# Replacing residues in an antibody against a bacterial DUF2283 protein

A valine sat in a loop with an acidic residue on either side, a small greasy spot in charged surroundings. It belonged to the target, a bacterial DUF2283 domain-containing protein, and the binder was an antibody Fv. Every structure and every effect on binding here came from a model's predictions, and none was measured.

Target sequence: MKIQYDVEVDALYIEFRPLESGTAENKDLSEDVIANYGPDGKLAGLEILNASVVLGEKLHKVIVEVTPVQHTVQTA

Starting antibody: VH: EVQLVESGGGLVKPGGSLRLSCAASGYTVSNYFPHWVRQAPGKGLEWIGYIYAKRGIIHYNEKFKTRFTISVDKAKNSAYLQMNSLRAEDTAVYYCTRFTPFQKPFQYWGQGTLVTVSS VL: DIQMTQSPSSLSASVGDRVTITCRASEDIDDNLAWYQQKPGKVPKLLIYDADKLQTGVPSRFSGTGSGTDYTLTISSLQPEDVATYFCQQYYTPPYTFGQGTKLEIK

Folding the sequences together gives this model.
């Protein structure tokens, strides 16, 4: 997954998968979100407009939390 | 379905003005980058400029900057090209097209509108 | 401004021939290059974007190569319907300039 931020435009791109051929079909999901669908009709990416407002000032950090996490303690 | 329809072309005398319209359907024009491109009869393609209304960003080819103005009307979902002080060399078919912030090749083109500048 | 120079300005070839058209940018455009086809009386059609990616619906005989300042459009086996003028365009930095065009004819 690739994330790009364009400072001049204040737009953030989240690429879930690269498009090897064909331009993505663009669909407005909301005032500030454009979805990109590949030729196969599957979601390929999101363009977040006004990104500093929508996502806040912390665009330099991404946190991935995996839940639920269950651990079984094992002894040798 | 994405569509772009240019209108407002016609015959105008040198020194005159015209406003071209690009009506967009299938998308919200203020989320995208409307571009204007022209083609003189029998000649190549010439990029005029773009607007990104959401951030107030406008870029013009310097050749046109003093005479042409690009704008967006969000309520009409349309982009405009205001052309002033027209000259014979401005005779061309004028196309509108678009980018998104991250999808830049010109995939969608309107049919074009002809502007003829002649005495 | 980045100048885009196409070569040749025109060419004539036979059906089945391999055709190459070149486009040179006056500075590095980092693969931000598109190729368009314009048939007589029609609007331009996108063929290739990002230098080497084929647009949906474009026949596989079309391909793009190159990097930096030098880019090439290739038609591997020319067909009668490929009679057109071909334009390159850079979209690295405004103004997004086009090449002057290459007119392709069938002998």
């Amino acid at each position: 997954m690739k994330i790009q931020y364009d400072v001049e435009v204040d737009a953030l791109y989240i690429e879930f998968r690269p498009l090897e051929s064909g331009t993505a079909e663009n669909k407005d999901l909301s005032e500030d979100v454009i979805a990109n669908y590949g030729p196969d009709g599957k979601l390929a990416g999101l363009e977040i407009l006004n990104a500093s407002v929508v996502l806040g000032e912390k665009l330099h950090k991404v946190i991935v939390e995996v839940t639920p996490v269950q651990h079984t303690v094992q002894t040798a | 379905e994405v569509q772009l329809v240019e209108s407002g072309g016609g015959l105008v005398k040198p020194g005159g003005s015209l406003r071209l319209s690009c009506a967009a359907s299938g998308y919200t024009v203020s989320n995208y980058f409307p571009h204007w491109v022209r083609q003189a009869p029998g000649k190549g393609l010439e990029w005029i400029g773009y607007i990104y209304a959401k951030r107030g960003i406008i870029h013009y080819n310097e050749k046109f900057k003093t005479r042409f103005t690009i704008s967006v009307d969000k309520a009409k979902n349309s982009a405009y090209l205001q052309m002033n002080s027209l000259r014979a060399e401005d005779t061309a078919v004028y196309y509108c097209t678009r980018f998104t912030p991250f999808q830049k090749p010109f995939q969608y083109w309107g049919q074009g509108t002809l502007v003829t500048v002649s005495s | 401004d980045i100048q885009m120079t196409q070569s040749p300005s025109s060419l004539s070839a036979s059906v089945g021939d391999r055709v190459t058209i070149t486009c040179r940018a006056s500075e590095d455009i980092d693969d931000n290059l598109a190729w368009y086809q314009q048939k007589p009386g029609k609007v331009p059609k996108l063929l290739i974007y990002d230098a080497d990616k084929l647009q949906t619906g474009v026949p596989s005989r079309f391909s793009g190569t190159g990097s930096g300042t030098d880019y090439t459009l290739t038609i591997s086996s020319l067909q009668p319907e490929d009679v057109a003028t071909y334009f390159c365009q850079q979209y690295y930095t405004p103004p997004y300039t086009f090449g002057q065009g290459t007119k392709l004819e069938i002998k």

Numbering runs sequentially along each chain, without an antibody scheme. The valine was target V9, and the starting antibody's heavy-chain loops covered it and the nearby strands, while the light chain met the loop around target G22 and T23. Each mutant was built on, and compared with, the best design so far: the incumbent.

## Heavy-chain Y52M

Heavy-chain Y52, in CDR-H2, rested against target V9. With Y52M, the antibody was predicted to grip the target far worse. The model could not place the mutant reliably. A flexible methionine may be a poor substitute for a flat ring against the valine.

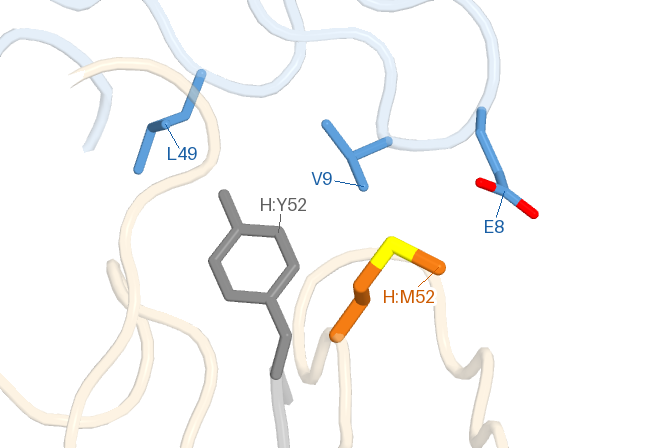
Heavy-chain Y52M near target E8, V9 and L49, with the old side chain gray, the new one orange and target residues blue. Each close-up shows one of several predicted models, with close polar atoms joined by dashes; some don't hold up in repeat predictions, and the text doesn't count them.

## Heavy-chain N31D and T100Y

Heavy-chain N31 hydrogen-bonded to the backbone of target E31 and touched target L49. Heavy-chain T100 lay against target N26 and hydrogen-bonded to target E47. Swapping in N31D and T100Y gave a much weaker predicted binder, with no dependable pose. Aspartate may have been repelled by the acidic surface, or tyrosine may have been too large for threonine's place.

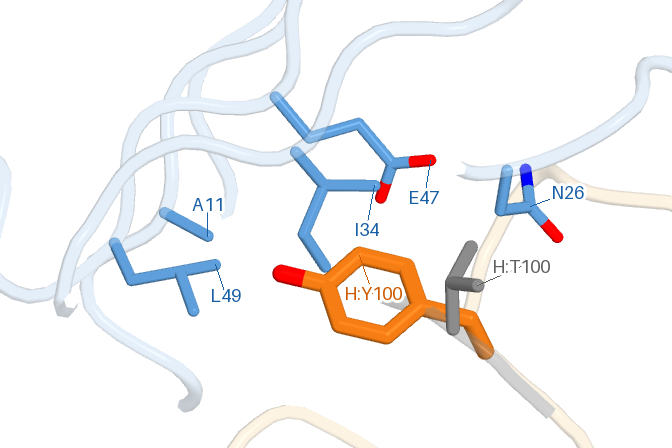
Heavy-chain T100Y, overlaid on the incumbent's pose, near target N26, I34 and E47.

## Heavy-chain N31L and light-chain Y49L

This mutant changed heavy-chain N31, beside target E31 and L49, and light-chain Y49, a framework residue that leaned on target G22 and T23 and hydrogen-bonded to the glycine's backbone. Once both leucines were introduced, the antibody became a weaker binder in the model. Its placement was uncertain. Leucine's side chain could make neither of the old hydrogen bonds, but the cost could not be assigned to one position.

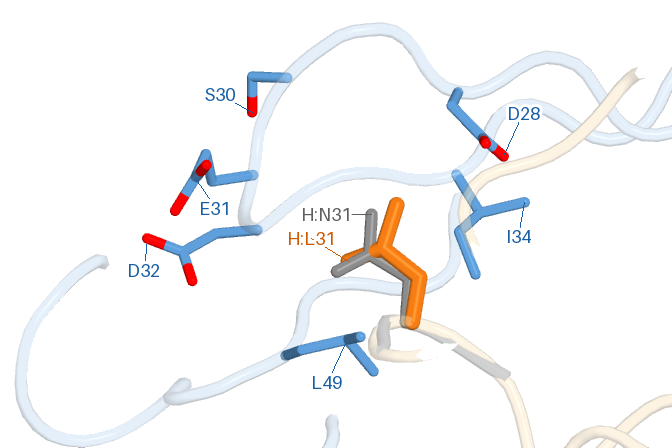
Heavy-chain N31L beside target D28, E31, I34 and L49.

## Heavy-chain I57V and R98H

Heavy-chain I57 touched target E8, and heavy-chain R98 hydrogen-bonded to target N26. Following I57V and R98H, the antibody was expected to bind far more weakly. No trustworthy complex emerged. Both side chains were shorter, and losing arginine at the base of CDR-H3 might also have disturbed that loop.

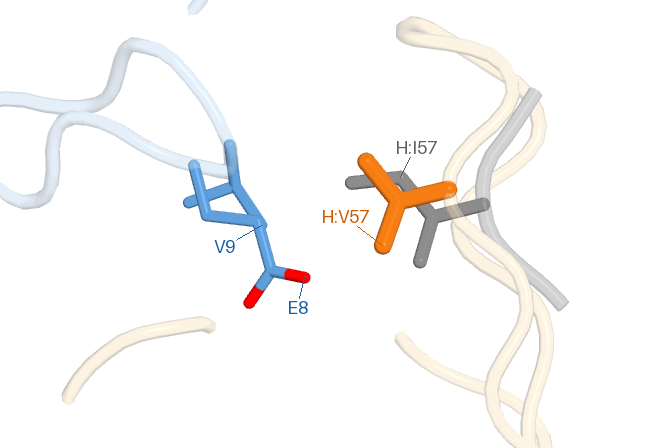
Heavy-chain I57V next to target E8 and V9.

## Heavy-chain Y52F and light-chain L54W

Heavy-chain Y52 covered target V9, while light-chain L54 made a backbone-to-backbone hydrogen bond with target G22. The predicted call for Y52F with L54W was little change in binding, so the incumbent stayed. Both contacts survived. The ring at heavy-chain 52 apparently did not need its hydroxyl, and the backbone bond tolerated a much larger side chain.

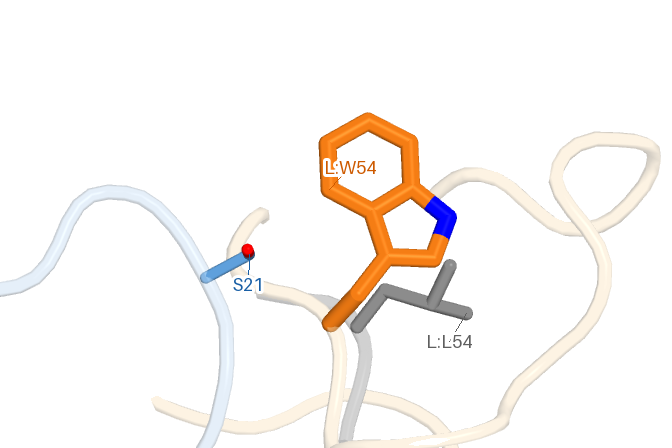
Light-chain L54W near target S21.

## Heavy-chain T28D and Y52F

Heavy-chain T28 hydrogen-bonded to target D28 through both backbone and side chain, and heavy-chain Y52 sat on target V9. With T28D and Y52F, the modelled grip was about the same, and neither was kept. The aspartate retained only the backbone bond, phenylalanine again met the valine, and heavy-chain N31 picked up target I34. Threonine's side-chain bond seemed dispensable.

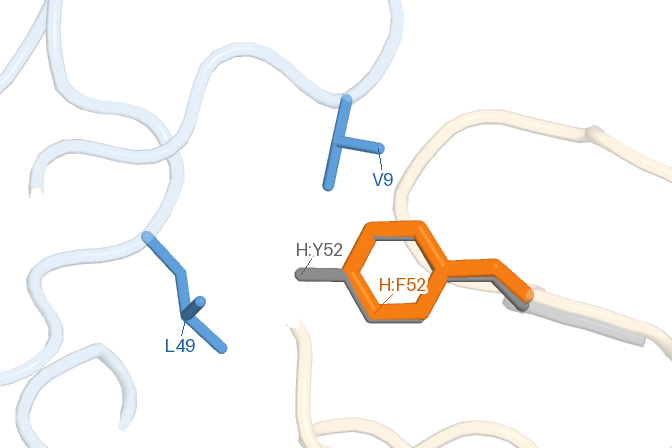
Heavy-chain Y52F with target V9 and L49.

## Heavy-chain N31V and Y108R

Heavy-chain N31 contacted target E31 and L49, whereas heavy-chain Y108, in CDR-H3, had no consistent partner on the target. Swapping in N31V and Y108R produced a stronger predicted binder, which became the incumbent.

The valine nestled among target D28, E31, I34 and L49, and the arginine formed a salt bridge with target E25. Elsewhere, heavy-chain R55 paired with target D10 and heavy-chain H59 hydrogen-bonded to target E8, although heavy-chain P101 left target V9. A compact hydrophobe in a partly greasy hollow and a positive charge beside an acid both made chemical sense, but this mutant could not separate them.

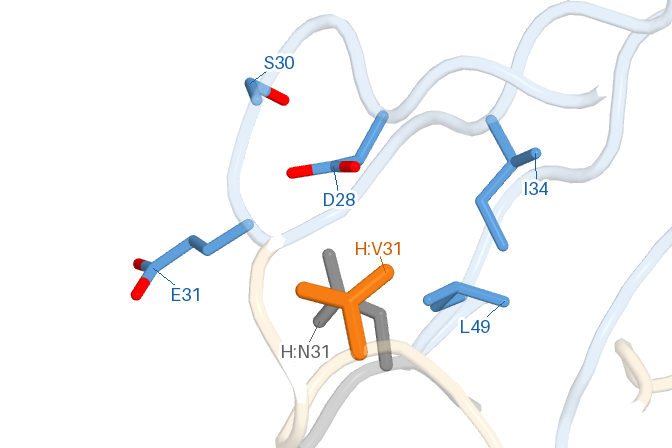
Heavy-chain N31V among target D28, E31, I34 and L49.

## Heavy-chain I57Y and R98K

Heavy-chain I57 now touched target E8 and V9, and heavy-chain R98 only grazed target N26. Once I57Y and R98K were introduced, predicted binding became much weaker. The model settled on no convincing arrangement. Tyrosine may have crowded the loop, or arginine may have had a structural role that lysine could not fill.

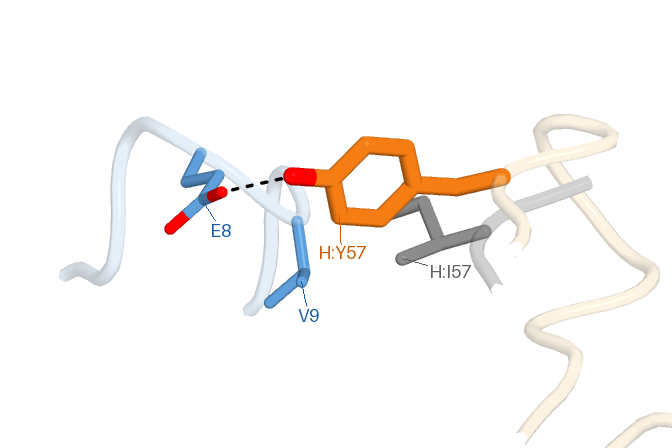
Heavy-chain I57Y beside target E8 and V9.

## Heavy-chain T100Y and Q103Y

Heavy-chain T100 lay against target N26 and I34 and hydrogen-bonded to target E47, while heavy-chain Q103 touched target N26 and N36. Following T100Y and Q103Y, the antibody was computed to bind far more weakly, and its position was unresolved. Both mutants carrying T100Y had now fared badly, suggesting limited room there, though it was never tested alone.

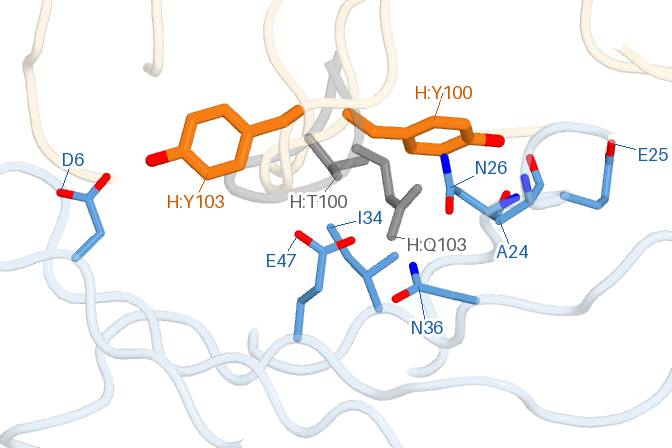
Heavy-chain T100Y and Q103Y, overlaid on the incumbent's pose, near target N26, I34, N36 and E47.

## Heavy-chain V31R and F102Y

Heavy-chain V31 occupied the hollow by target I34 and L49. Heavy-chain F102 lay across target D6, A11, L12, Y13 and E47, with a backbone hydrogen bond to that glutamate. For V31R with F102Y, the prediction was a large loss of binding. No reliable pose was found. Either a long charged chain in the hollow or an extra hydroxyl on the closely surrounded ring could have spoiled the fit.

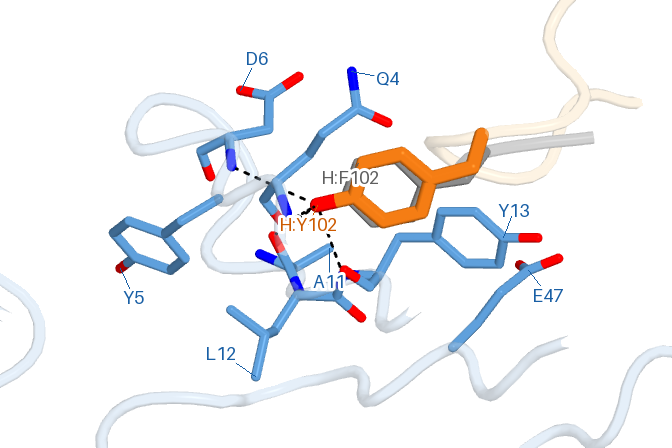
Heavy-chain F102Y against target D6, A11, L12, Y13 and E47.

## Heavy-chain Q107K and R108Y

Heavy-chain Q107 hydrogen-bonded to target T23 and the backbone of target A24, and heavy-chain R108 paired with target E25. With Q107K and R108Y, the predicted grip was worse. The lysine kept both hydrogen bonds and took over the salt bridge, while the tyrosine hydrogen-bonded to the same glutamate. Heavy-chain Q103 lost target N26, but the contacts offered little explanation for the decline.

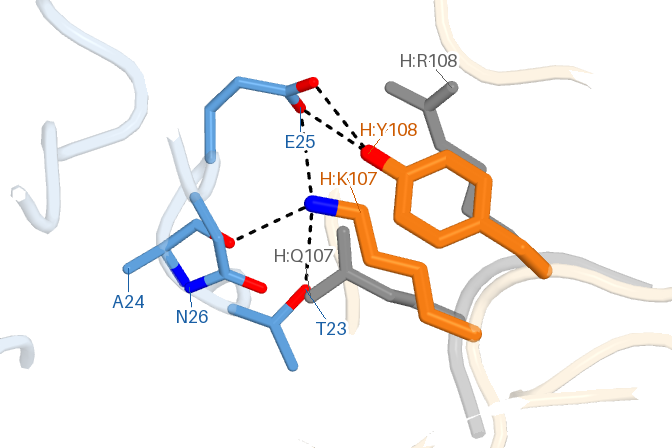
Heavy-chain Q107K and R108Y near target T23, A24 and E25.

## Heavy-chain Q107K

Here only heavy-chain Q107, the partner of target T23 and A24, was replaced. Swapping in Q107K left the antibody binding much like the incumbent in the model, and it was not kept. The lysine simply rested on target T23, without the hydrogen bonds. This pointed to R108Y as the cause of the previous decline, at least alongside lysine, and suggested that the arginine was valuable.

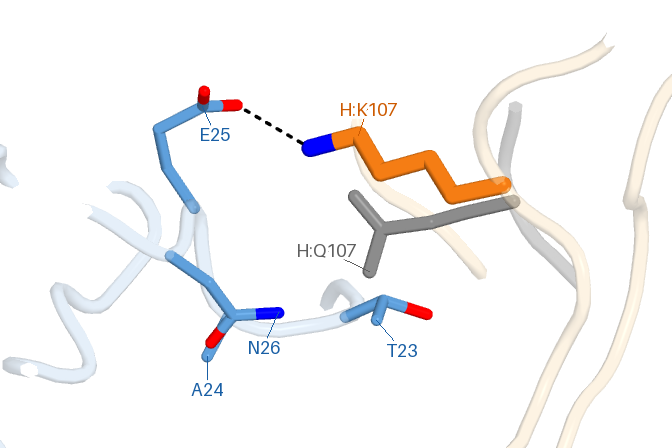
Heavy-chain Q107K near target T23, A24, E25 and N26.

## Heavy-chain P101L and Q103K

Heavy-chain P101 sat against target A11 and L49, and heavy-chain Q103 against target N26 and N36. Once P101L and Q103K were introduced, the antibody became a far weaker predicted binder. It could not be docked with any certainty. Proline may have held CDR-H3 in shape, though the lysine could also have been responsible.

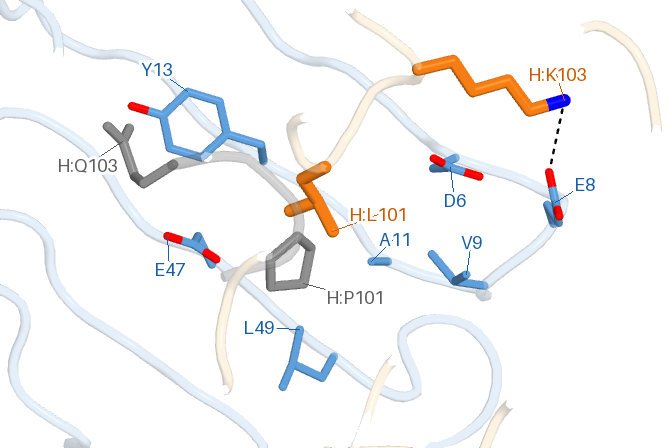
Heavy-chain P101L and Q103K near target A11, Y13, E47 and L49.

## Heavy-chain P105Y

Heavy-chain P105 touched target T23. Following P105Y, the antibody was predicted to bind more strongly, and this mutant became the incumbent. Tyrosine met the same threonine, whose backbone gained a hydrogen bond from light-chain T56 and lost one from light-chain Q55. Heavy-chain Q103 also left target N26. The gain belonged to this single replacement, and the broader ring may have covered the threonine better, but the contacts did not establish why.

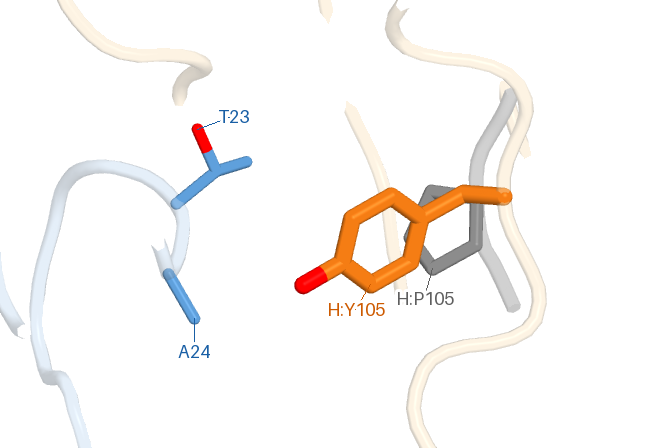
Heavy-chain P105Y beside target T23 and A24.

## Heavy-chain F33V and Y105N

Heavy-chain F33 rested on target V9, and heavy-chain Y105 on target T23. The computed verdict on F33V with Y105N was reduced binding. Neither smaller residue stayed in touch with the target, and heavy-chain P101 and light-chain Y49 lost some packing too. Removing the rings probably left gaps over both loops.

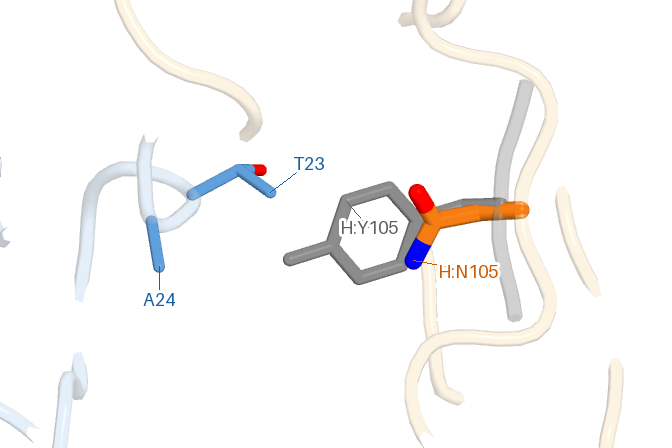
Heavy-chain Y105N near target T23 and A24.

## Heavy-chain Q103Y and light-chain L54A

Heavy-chain Q103 now only brushed target Y13, A24, N26, N36 and E47. Light-chain L54 still made its backbone bond to target G22. With Q103Y and L54A, the antibody was predicted to grip better, and both were carried forward.

The tyrosine hydrogen-bonded to target Y13 and fitted against it and target A24, N36 and E47. Alanine preserved the backbone bond, while hydrogen bonds around target T23 reshuffled, including a new one from heavy-chain Y105. Filling a loosely occupied space was the likeliest explanation, though alanine's share was unknown. The result also cast more suspicion on T100Y in the earlier pairing with Q103Y.

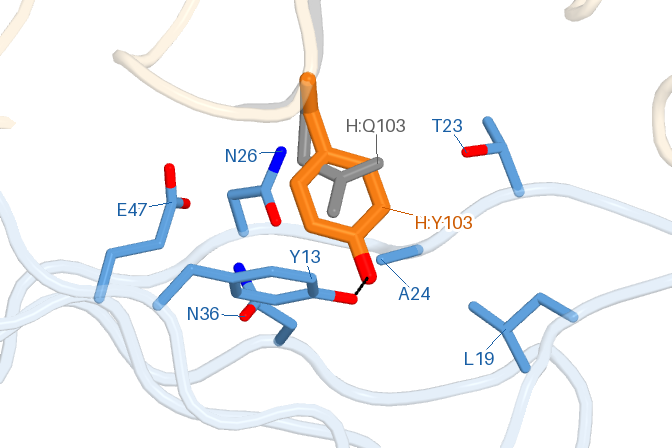
Heavy-chain Q103Y among target Y13, A24, N36 and E47.

## Heavy-chain Y52R and light-chain Q55G

Heavy-chain Y52 lay on target V9, and light-chain Q55 hydrogen-bonded to the backbone of target T23. Swapping in Y52R and Q55G gave a much weaker binder in the prediction. Arginine merely skimmed target V9, L49 and N50, and glycine hardly reached target G22 and T23. Heavy-chain T28, V31 and K54 also lost contacts, despite some gains nearby. This fitted a preference for a ring at heavy-chain 52, although glycine may have contributed.

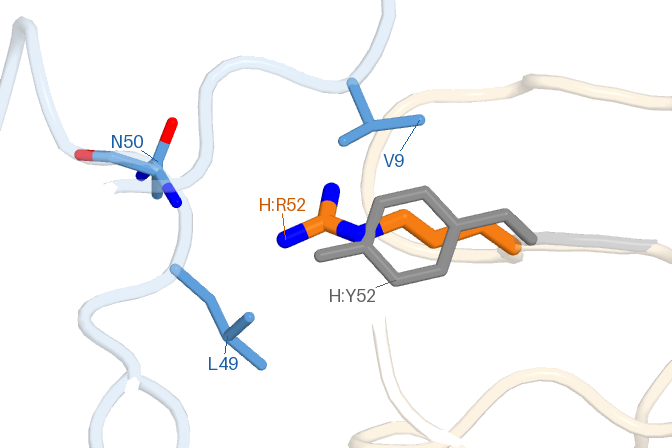
Heavy-chain Y52R near target V9, L49 and N50.

## Heavy-chain K54A and H59Y

Heavy-chain K54 formed a salt bridge with target D32, hydrogen-bonded to the backbone of target E31 and touched target L49. Heavy-chain H59 hydrogen-bonded to target E8. Once K54A and H59Y were introduced, modelled binding weakened. Tyrosine kept the bond to the glutamate, but alanine had no lasting contact, making the missing lysine the likelier cause.

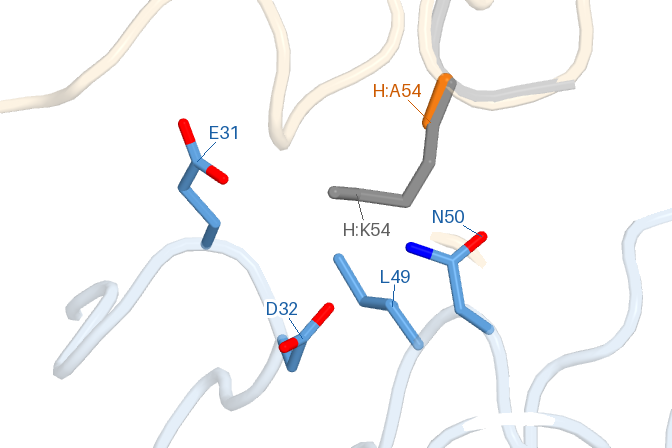
Heavy-chain K54A near target E31, D32 and L49.

## What this target wanted

The best design carried heavy-chain N31V, Q103Y, P105Y and Y108R with light-chain L54A. It was predicted to bind far better than the starting antibody, and the model was confident in its interface.

Final antibody: VH: EVQLVESGGGLVKPGGSLRLSCAASGYTVSVYFPHWVRQAPGKGLEWIGYIYAKRGIIHYNEKFKTRFTISVDKAKNSAYLQMNSLRAEDTAVYYCTRFTPFYKYFQRWGQGTLVTVSS VL: DIQMTQSPSSLSASVGDRVTITCRASEDIDDNLAWYQQKPGKVPKLLIYDADKAQTGVPSRFSGTGSGTDYTLTISSLQPEDVATYFCQQYYTPPYTFGQGTKLEIK

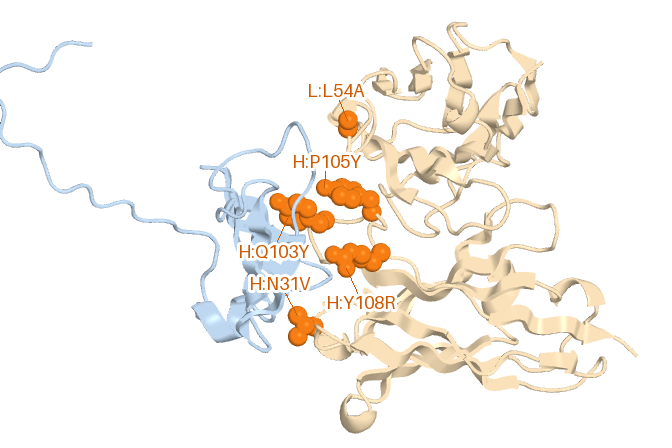
The final complex, with the target pale blue, the antibody pale orange and side chains that differ from the start as orange spheres.

The predictions favored a close-fitting, largely aromatic interface. Heavy-chain F33 and Y52 covered target V9, with phenylalanine also tolerated at 52. Heavy-chain F102 and Y103 lay against the strands bearing target Y13 and E47, and heavy-chain Y105 covered target T23. Compact residues appeared to suit heavy-chain 31, 100 and 101, near target I34 and L49.

Around this core, the model favored positive charges facing acids, especially heavy-chain R108 at target E25 and K54 at target D32. Light-chain Y49 and Q55 held the loop around target G22 and T23, while light-chain 54 bonded through its backbone and accepted small or large side chains.

The predictions argued against removing the rings over target V9 and T23, enlarging heavy-chain T100 or P101, replacing heavy-chain I57 or R98, and giving up those salt bridges. Most of these warnings came from paired replacements, so they were firmer for the combinations than for any one position.